Biochemist: The binder covers a surface of tRNA pseudouridine synthase B from Chromohalobacter salexigens that combines an exposed strand, neighbouring helices and several loops, with many basic side chains.

The target sequence is: MARRRRGTPIDGVLLLDKAPGVSSNRALQQVRRLYDAQKAGHTGTLDPMATGLLPVCFGEATKFSAYLLDADKTYRTWVRLGEVTDTGDAEGTVIEHHSVPALDERDIEAALAGFRGEVEQVPPMYSALKHQGRPLYELAREGKHVERAARRVTVYDMRLLSCEAEGFELEVRCSKGTYIRTLAEDIGHALGCGAHITSLRRLRSGPFEADAMHAFSALEDLDAASREARLLPVDTMLTHLPSLEVAASASRRLLHGQRAQIDTAGLAAQSTARLYRDAAFLGLVTVTECGEVAPRRLLNTASLASE

The starting minibinder, 76 residues long, is: QSEAELRRQVAEGIKLIELIKGKVEGGEELLALMRLAAERVPDPMETLEIFSELMDFYGVPFIFFQSDEQVDDHEQ

Structure prediction before any mutation:
Amino acid sequence: MARRRRGTPIDGVLLLDKAPGVSSNRALQQVRRLYDAQKAGHTGTLDPMATGLLPVCFGEATKFSAYLLDADKTYRTWVRLGEVTDTGDAEGTVIEHHSVPALDERDIEAALAGFRGEVEQVPPMYSALKHQGRPLYELAREGKHVERAARRVTVYDMRLLSCEAEGFELEVRCSKGTYIRTLAEDIGHALGCGAHITSLRRLRSGPFEADAMHAFSALEDLDAASREARLLPVDTMLTHLPSLEVAASASRRLLHGQRAQIDTAGLAAQSTARLYRDAAFLGLVTVTECGEVAPRRLLNTASLASE
Amino acid sequence: QSEAELRRQVAEGIKLIELIKGKVEGGEELLALMRLAAERVPDPMETLEIFSELMDFYGVPFIFFQSDEQVDDHEQ
């Protein structure tokens, strides 16, 4: 039985400005259908209430989407004081209500100091993901050995942008897997009144900034050629990695899964590098030793021919 | 999206994690949670939302594949 892949074989990265009220998966499906893409993925879930940067990888770019998932992020959020919700955001049900102390910027800054640097979080999916009013992890524990895992994350920078009597605005630069909902709840606890977020916008993911984003509605208004022109190259999330050049014969060996002798440009063994032939990106290699590389994640030869 | 396509995506998500669980930190826990969601959550779109968040937590990118077209034996 033969198979033929449906859709258009497009490759690249779309910097989507996710609209509020849609999930990351729905936003992904919307742009996938708009581009008629054979393959697509997103790189770090945003809650439905959240807005902002959602990088979408099409085709061969999906091979490298983990680099965007692993990237540091920057968020802007509004923290509402005096109320704790079951989800940690304004879409949830208020479960605690407390009077808000009279706080000024200095009081808030003092509390924020305790949440910069390395922080442990229990991911909110263990408490916020629900089916029929019960958290998913409770259902999992009934029949299996599933443990809640705290994870260590890093808050590199946290800036107080404005404050009012009932809340304040933060900009947070943090490592992968940091949950701003959890951070806001913990700050509210430290302030003695509880908190939840009422807005969340991702401004940065790795090398990508908010100013390069495209709204879905703006993409809808373009013709197909103009939409494709908005895509970034497959290697756009990889620019932090060194690059190596390869001759045609060595590239053929690598594309067949074999090691090849090339100028490794002084890179240490076990280094990962971007591989190019005549300016065409071929994928990632690992330096095995001086003068030798092995395939790590190469593009399909058919995809290379179409670039 | 048809319900049939969504359920195919649910099945393919579980199959992917079954194949790679040994290479993912916490992959057995991820798989257990995904199977539970697929069992208990009747709406496949909601199931996929849970998958996306679980995979994100465990460091596995969420990737959608458009279904392949199969060539029937009756094709001329």

How do they fit together?

Structural biologist: Every structure and binding outcome here comes from computation, with nothing measured. The binder's third helix lies against target residues including Asn25, His42 and Thr45. The binder loop that follows runs along the target strand, pairing backbone to backbone with target His42, Ala40 and Gln38.

Biochemist: Briefly, how do the binder substitutions E49D/V60I change binding?

Structural biologist: They are predicted to boost it greatly, and this mutant becomes the reference for comparison. In the binder's third helix, Glu49 hydrogen-bonds to target Ser23, while the shorter Asp bonds to both Ser23 and Asn25. Binder loop residue 60 only grazes target Leu69, as Val or Ile. A better-placed carboxylate is a plausible explanation, though the substitutions arrive together.

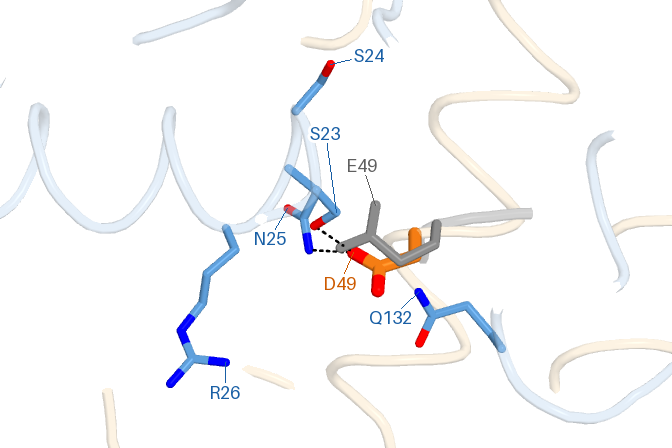
E49D beside target Ser23, Asn25 and Arg26, with the old side chain gray, the new one orange and target residues blue. Throughout, dashed lines are the polar contacts of just the one model drawn; only those that persist from model to model count as bonds in the text.

Biochemist: Is binding stronger or weaker with F62T/F65Q/E69W?

Structural biologist: Weaker, by prediction. Binder Phe62 rests against target Asn25, Leu28 and His42, whereas Thr keeps only His42, backbone pairing included. Binder Gln65 retains target Lys39 but loses Arg5, and binder Trp69 gives up a salt bridge and backbone bond to target Arg4. Lost aromatic packing and lost charge pairing could both contribute.

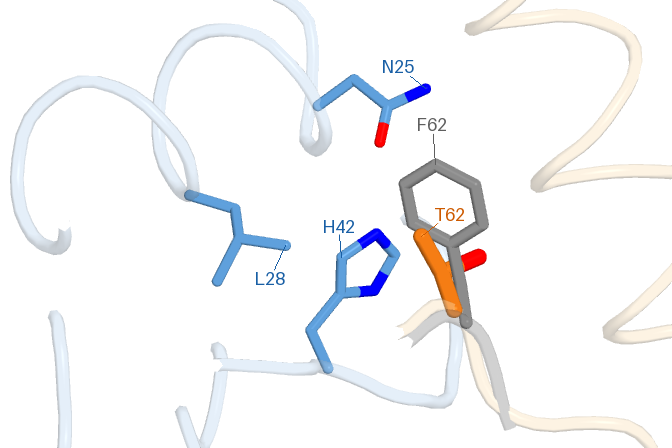
F62T with target Asn25, Leu28 and His42.

Biochemist: What impact does E5R/E53K have on binding strength?

Structural biologist: Predicted strength decreases. Binder residue 5, in the first helix, has no lasting contact either way. In the third helix, Glu53 sits near the like-charged target Asp47, and Lys turns that into a salt bridge while touching target Thr45 and Leu129. That looks favorable, so the contacts don't explain the decline.

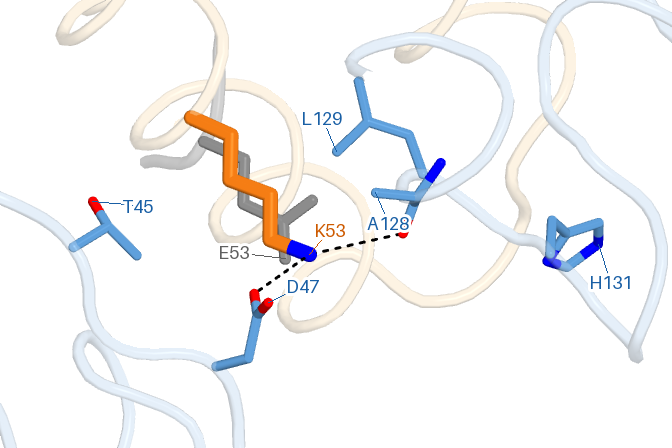
E53K among target Thr45, Asp47, Ala128 and Leu129.

Biochemist: How does L33V/D73L change binding?

Structural biologist: It is expected to erode it. Leu33, in the binder's second helix, touches target Val146, which the shorter Val no longer reaches. In the binder's fourth helix, Leu73 merely brushes target Arg4, where Asp had no stable partner. Losing a hydrophobic contact may matter, as may removing an acid near a basic surface.

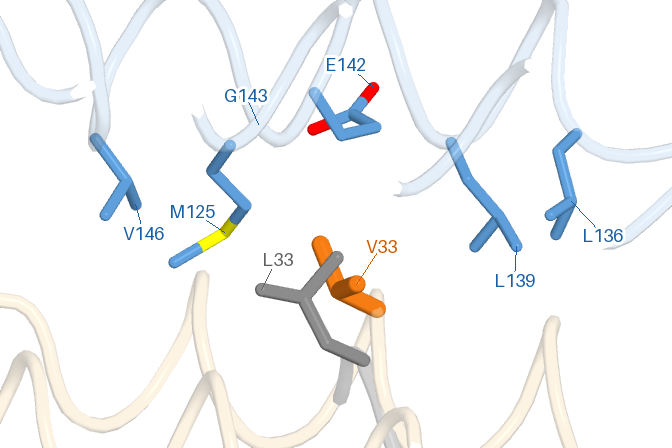
L33V near target Leu136, Leu139 and Val146.

Biochemist: Stronger or weaker for M45N/Q70R?

Structural biologist: Much weaker in the model, and the binder shifts position. Its third-helix Met45 lies against target Arg26 and Gln29, while Asn keeps only Arg26. Binder residue 70 trades packing against target Arg3 for a backbone bond to Arg4. The binder loop also forms new backbone pairings along the target, so the cost may reflect the wider rearrangement.

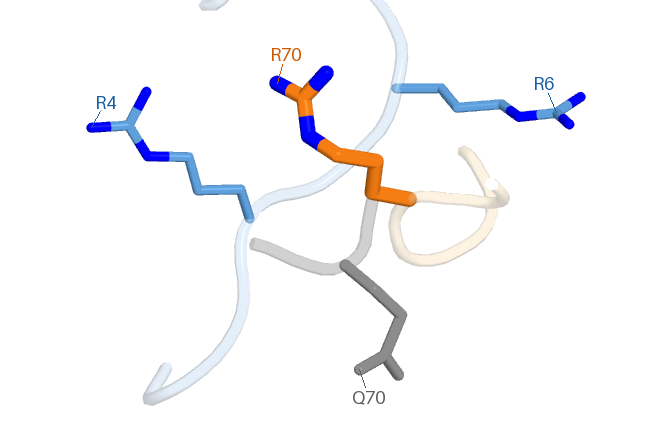
Q70R with target Arg4 and Arg6, the old binder laid onto the new pose.

Biochemist: What does R40Y/L48A/D56N do to binding strength?

Structural biologist: Computed strength falls. Binder residues 40 and 48 make only glancing contacts before and after. Binder Asp56 sits against target Gly44 and Thr45, and Asn hydrogen-bonds to Thr45 and reaches target Leu69. Meanwhile, binder Gln9 and Met45 both lose target Gln29. Those losses may outweigh the new bonds, but no single substitution can be blamed.

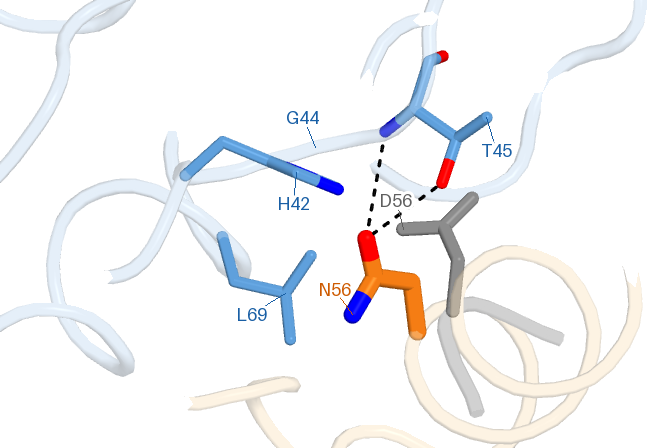
D56N beside target Gly44, Thr45 and Leu69.

Biochemist: How does A32Y/S52N affect binding?

Structural biologist: It severely erodes predicted binding. In the reference, binder Ala32 has no steady contact, while binder Ser52 hydrogen-bonds to target His42 and, through its backbone, Thr45. The mutant cannot be placed reliably, so its contacts are unknown. Asn may fit that polar site poorly, or the bulky Tyr may disturb the binder's own fold.

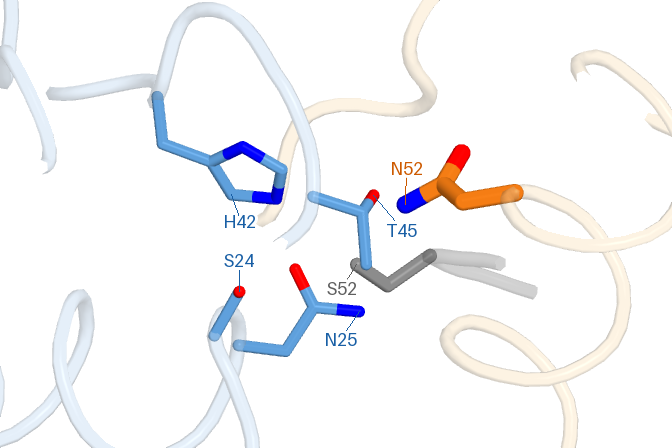
S52N with target Asn25, His42 and Thr45.

Biochemist: Which word suits L33F/F64Y, stronger or weaker?

Structural biologist: Neither; predicted binding is about equal, so the reference stays. Binder Phe33 meets target Met125 and Ala140 in place of Val146. Binder Tyr64 loses target Leu28 but keeps Gln29, Arg32 and the backbone bond to Ala40. Both positions seem to tolerate these large side chains.

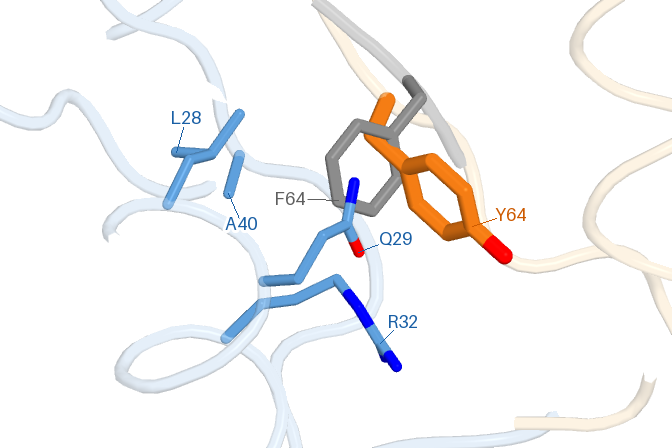
F64Y among target Leu28, Gln29, Arg32 and Ala40.

Biochemist: What is the impact of F64I/F65R on binding strength?

Structural biologist: Modelled strength increases, making this the new reference. Binder Ile64 keeps everything Phe had: packing with target Leu28, Gln29 and Arg32, and the bond to Ala40. Binder Arg65 still touches target Lys39, now with like charges close together, and loses Arg5. A beta-branched Ile may suit this strand-like stretch, but the contacts give no clear reason for the gain.

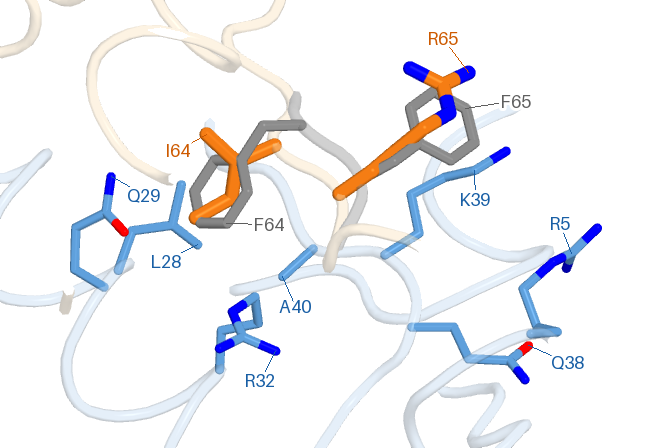
F64I/F65R with target Leu28, Gln29, Arg32 and Lys39.

Biochemist: How does E12L/I60V alter binding?

Structural biologist: It leaves predicted binding about as is, and neither substitution is kept. Binder residue 12, in the first helix, makes no persistent contact as Glu or Leu. Binder residue 60 skims target Leu69 either way, so its extra methyl group appears to matter little.

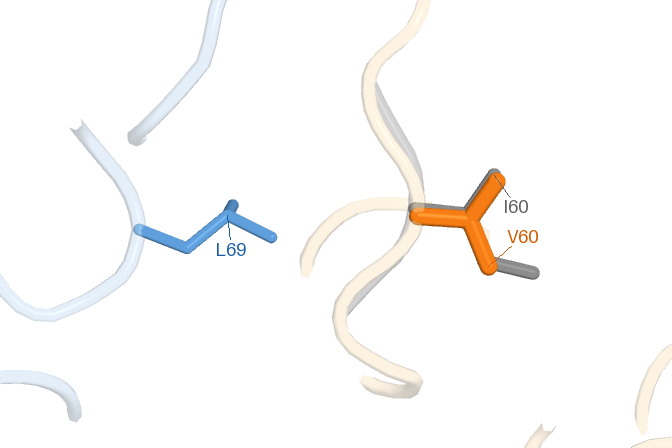
I60V beside target Leu69.

Biochemist: Does D49N/Q66L come out stronger or weaker?

Structural biologist: Far weaker, according to the prediction. Binder Asp49 hydrogen-bonds to target Ser23 and Asn25 and forms a salt bridge with Arg26, while neutral Asn keeps only Ser23. In the binder loop, Leu66 preserves the backbone pairing with target Gln38 but loses Gln's hydrogen bond to target Arg32 and contact with Arg6. Both remove polar partners for arginines, which probably explains the drop.

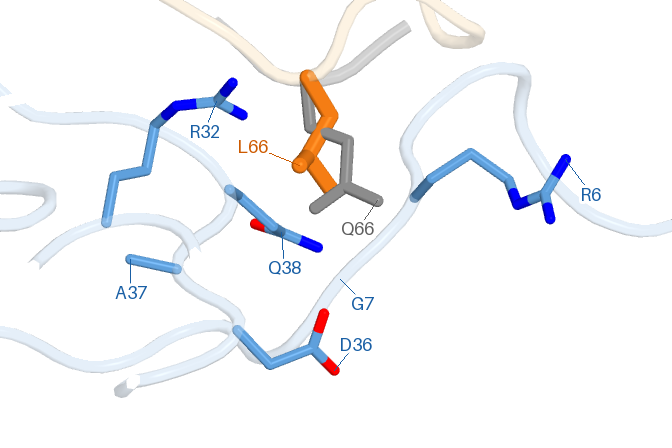
Q66L near target Arg6, Arg32 and Gln38.

Biochemist: How does binding strength respond to S52D/I63L/I64S?

Structural biologist: It is predicted to decrease. Binder Asp52 keeps a hydrogen bond to target His42 and adds one to the Asn25 backbone. Binder Leu63 holds target Thr62 but loses Lys39. Binder Ser64 still touches target Leu28, but swaps packing against Gln29 and Arg32 for hydrogen bonds. The added polar bonds may not repay the lost nonpolar contact.

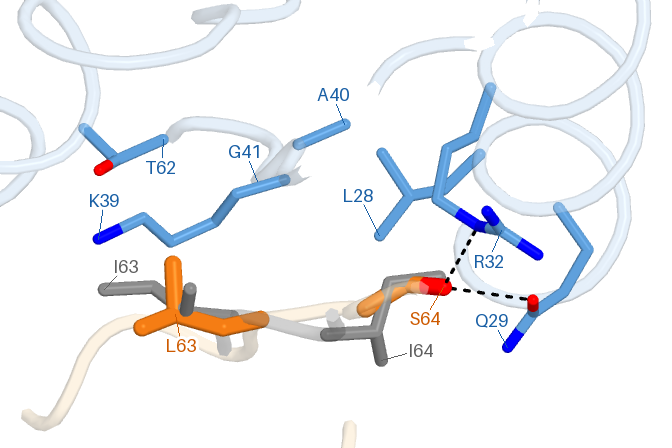
I63L/I64S with target Leu28, Gln29, Arg32, Lys39 and Thr62.

Biochemist: Briefly, what does E12L/R65F/E75L do to binding?

Structural biologist: It boosts computed binding, and the mutant becomes the reference. Restoring binder Phe65 keeps the contact with target Lys39 and removes the neighbouring positive charge. Binder residues 12 and 75 have no regular target partner before or after. Relief of repulsion is a reasonable inference, although R65F is not tested alone.

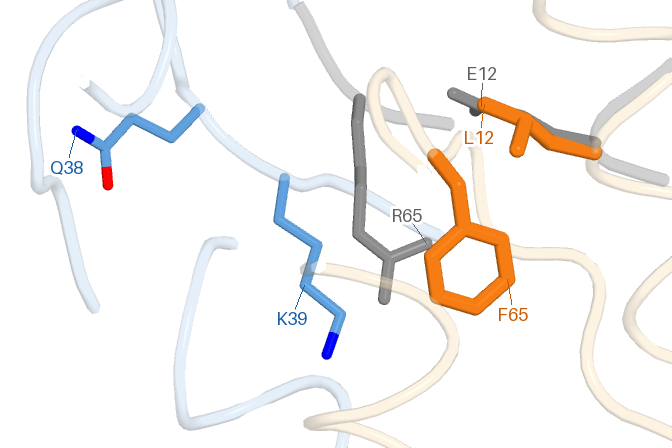
R65F and E12L, with target Gln38 and Lys39.

Biochemist: Is R40F/D73E stronger or weaker?

Structural biologist: Neither; the prediction is about level, and the reference holds. Binder residue 40 stays at the fringe, near target Leu139. Binder Asp73 grazes target Arg297, whereas Glu hydrogen-bonds to target Asn300 but approaches the like-charged target Glu60. Those effects may cancel.

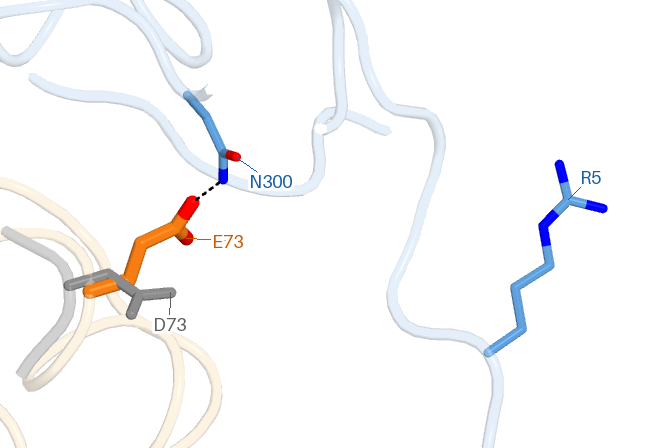
D73E with target Arg5 and Asn300.

Biochemist: What effect does Q9I/E53Y have on binding strength?

Structural biologist: Predicted strength is essentially unaffected, so the reference is unchanged. Binder Ile9 loses Gln's hydrogen bond to target Gln29. Binder Glu53 bonds to target Ser127 and Ala128 in this reference, while Tyr simply leans on Ala128. Those bonds may be worth little, or new contacts, such as binder Phe57 with target Met125, may compensate.

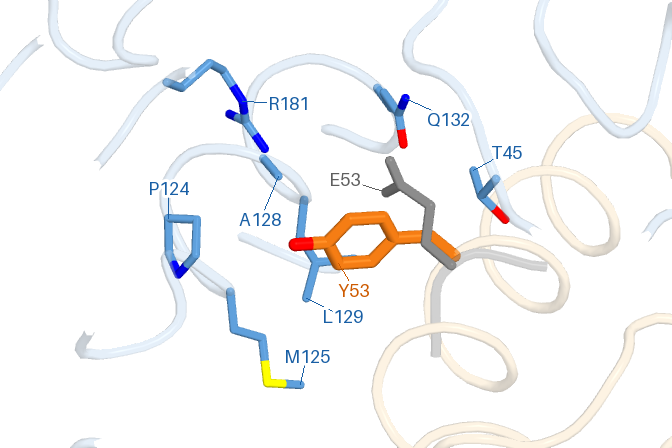
E53Y among target Thr45, Met125, Ala128 and Leu129.

Biochemist: How does Q1M/I60V change binding?

Structural biologist: It is expected to leave binding much as it is, and it isn't carried forward. At the binder's amino terminus, Met keeps the contact with target Arg33 but drops the hydrogen bond to Gln29. Binder residue 60 again just brushes target Leu69. Both positions look permissive.

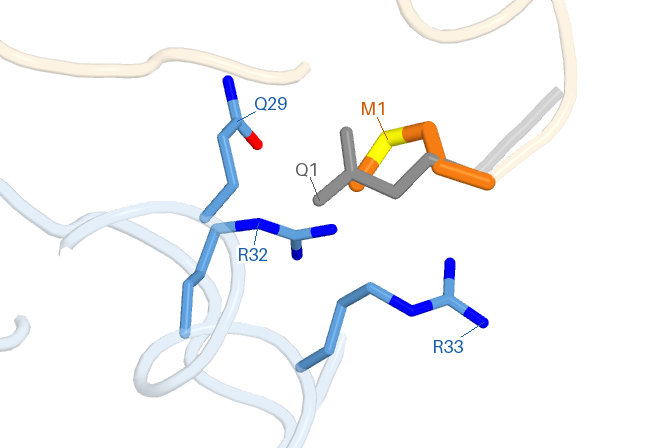
Q1M near target Gln29, Arg32 and Arg33.

Biochemist: Which design ranks highest overall?

Structural biologist: The reference established by E12L/R65F/E75L. It differs from the start by E12L/E49D/V60I/F64I/E75L, has a confidently modelled interface, and is predicted to bind far better.

Its sequence is: QSEAELRRQVALGIKLIELIKGKVEGGEELLALMRLAAERVPDPMETLDIFSELMDFYGIPFIIFQSDEQVDDHLQ

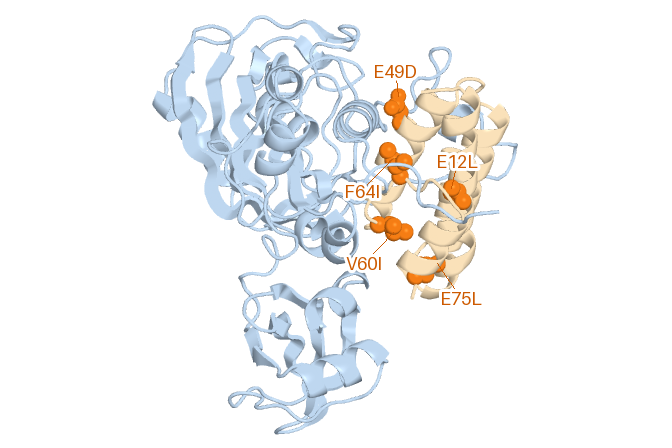
The whole final complex, with the target pale blue, the binder pale orange and side chains that differ from the start as orange spheres.

Biochemist: So what does this target want from a binder?

Structural biologist: The predictions favor an interface carried by the binder's third helix and the following loop, though substitutions made in groups leave each preference an inference. On the helix, they favor Asp49, a short acid facing target Ser23, Asn25 and Arg26, and a small Ser52 beside target His42. Binder Met45 supplies a long nonpolar chain against target Arg26 and Gln29, and binder Asp56 meets target Thr45. Binder Phe57, never varied, lies against target Pro123, Tyr126 and Arg151.

In the loop, they favor backbone pairing with the target strand, supported by large hydrophobic side chains: binder Phe62, Ile63 and Ile64, with an uncharged Phe65 beside target Lys39. A polar Gln is favored at binder position 66. Binder positions 1, 9 and 60 appear more forgiving.

The changes to avoid, on these predictions, are shrinking binder residues 33, 45, 62 or 64, enlarging Ser52, putting Lys at 53, and stripping the charge from Asp49 or the polar group from Gln66. An extra hydrogen bond or salt bridge does not by itself promise stronger predicted binding, particularly when it costs hydrophobic packing.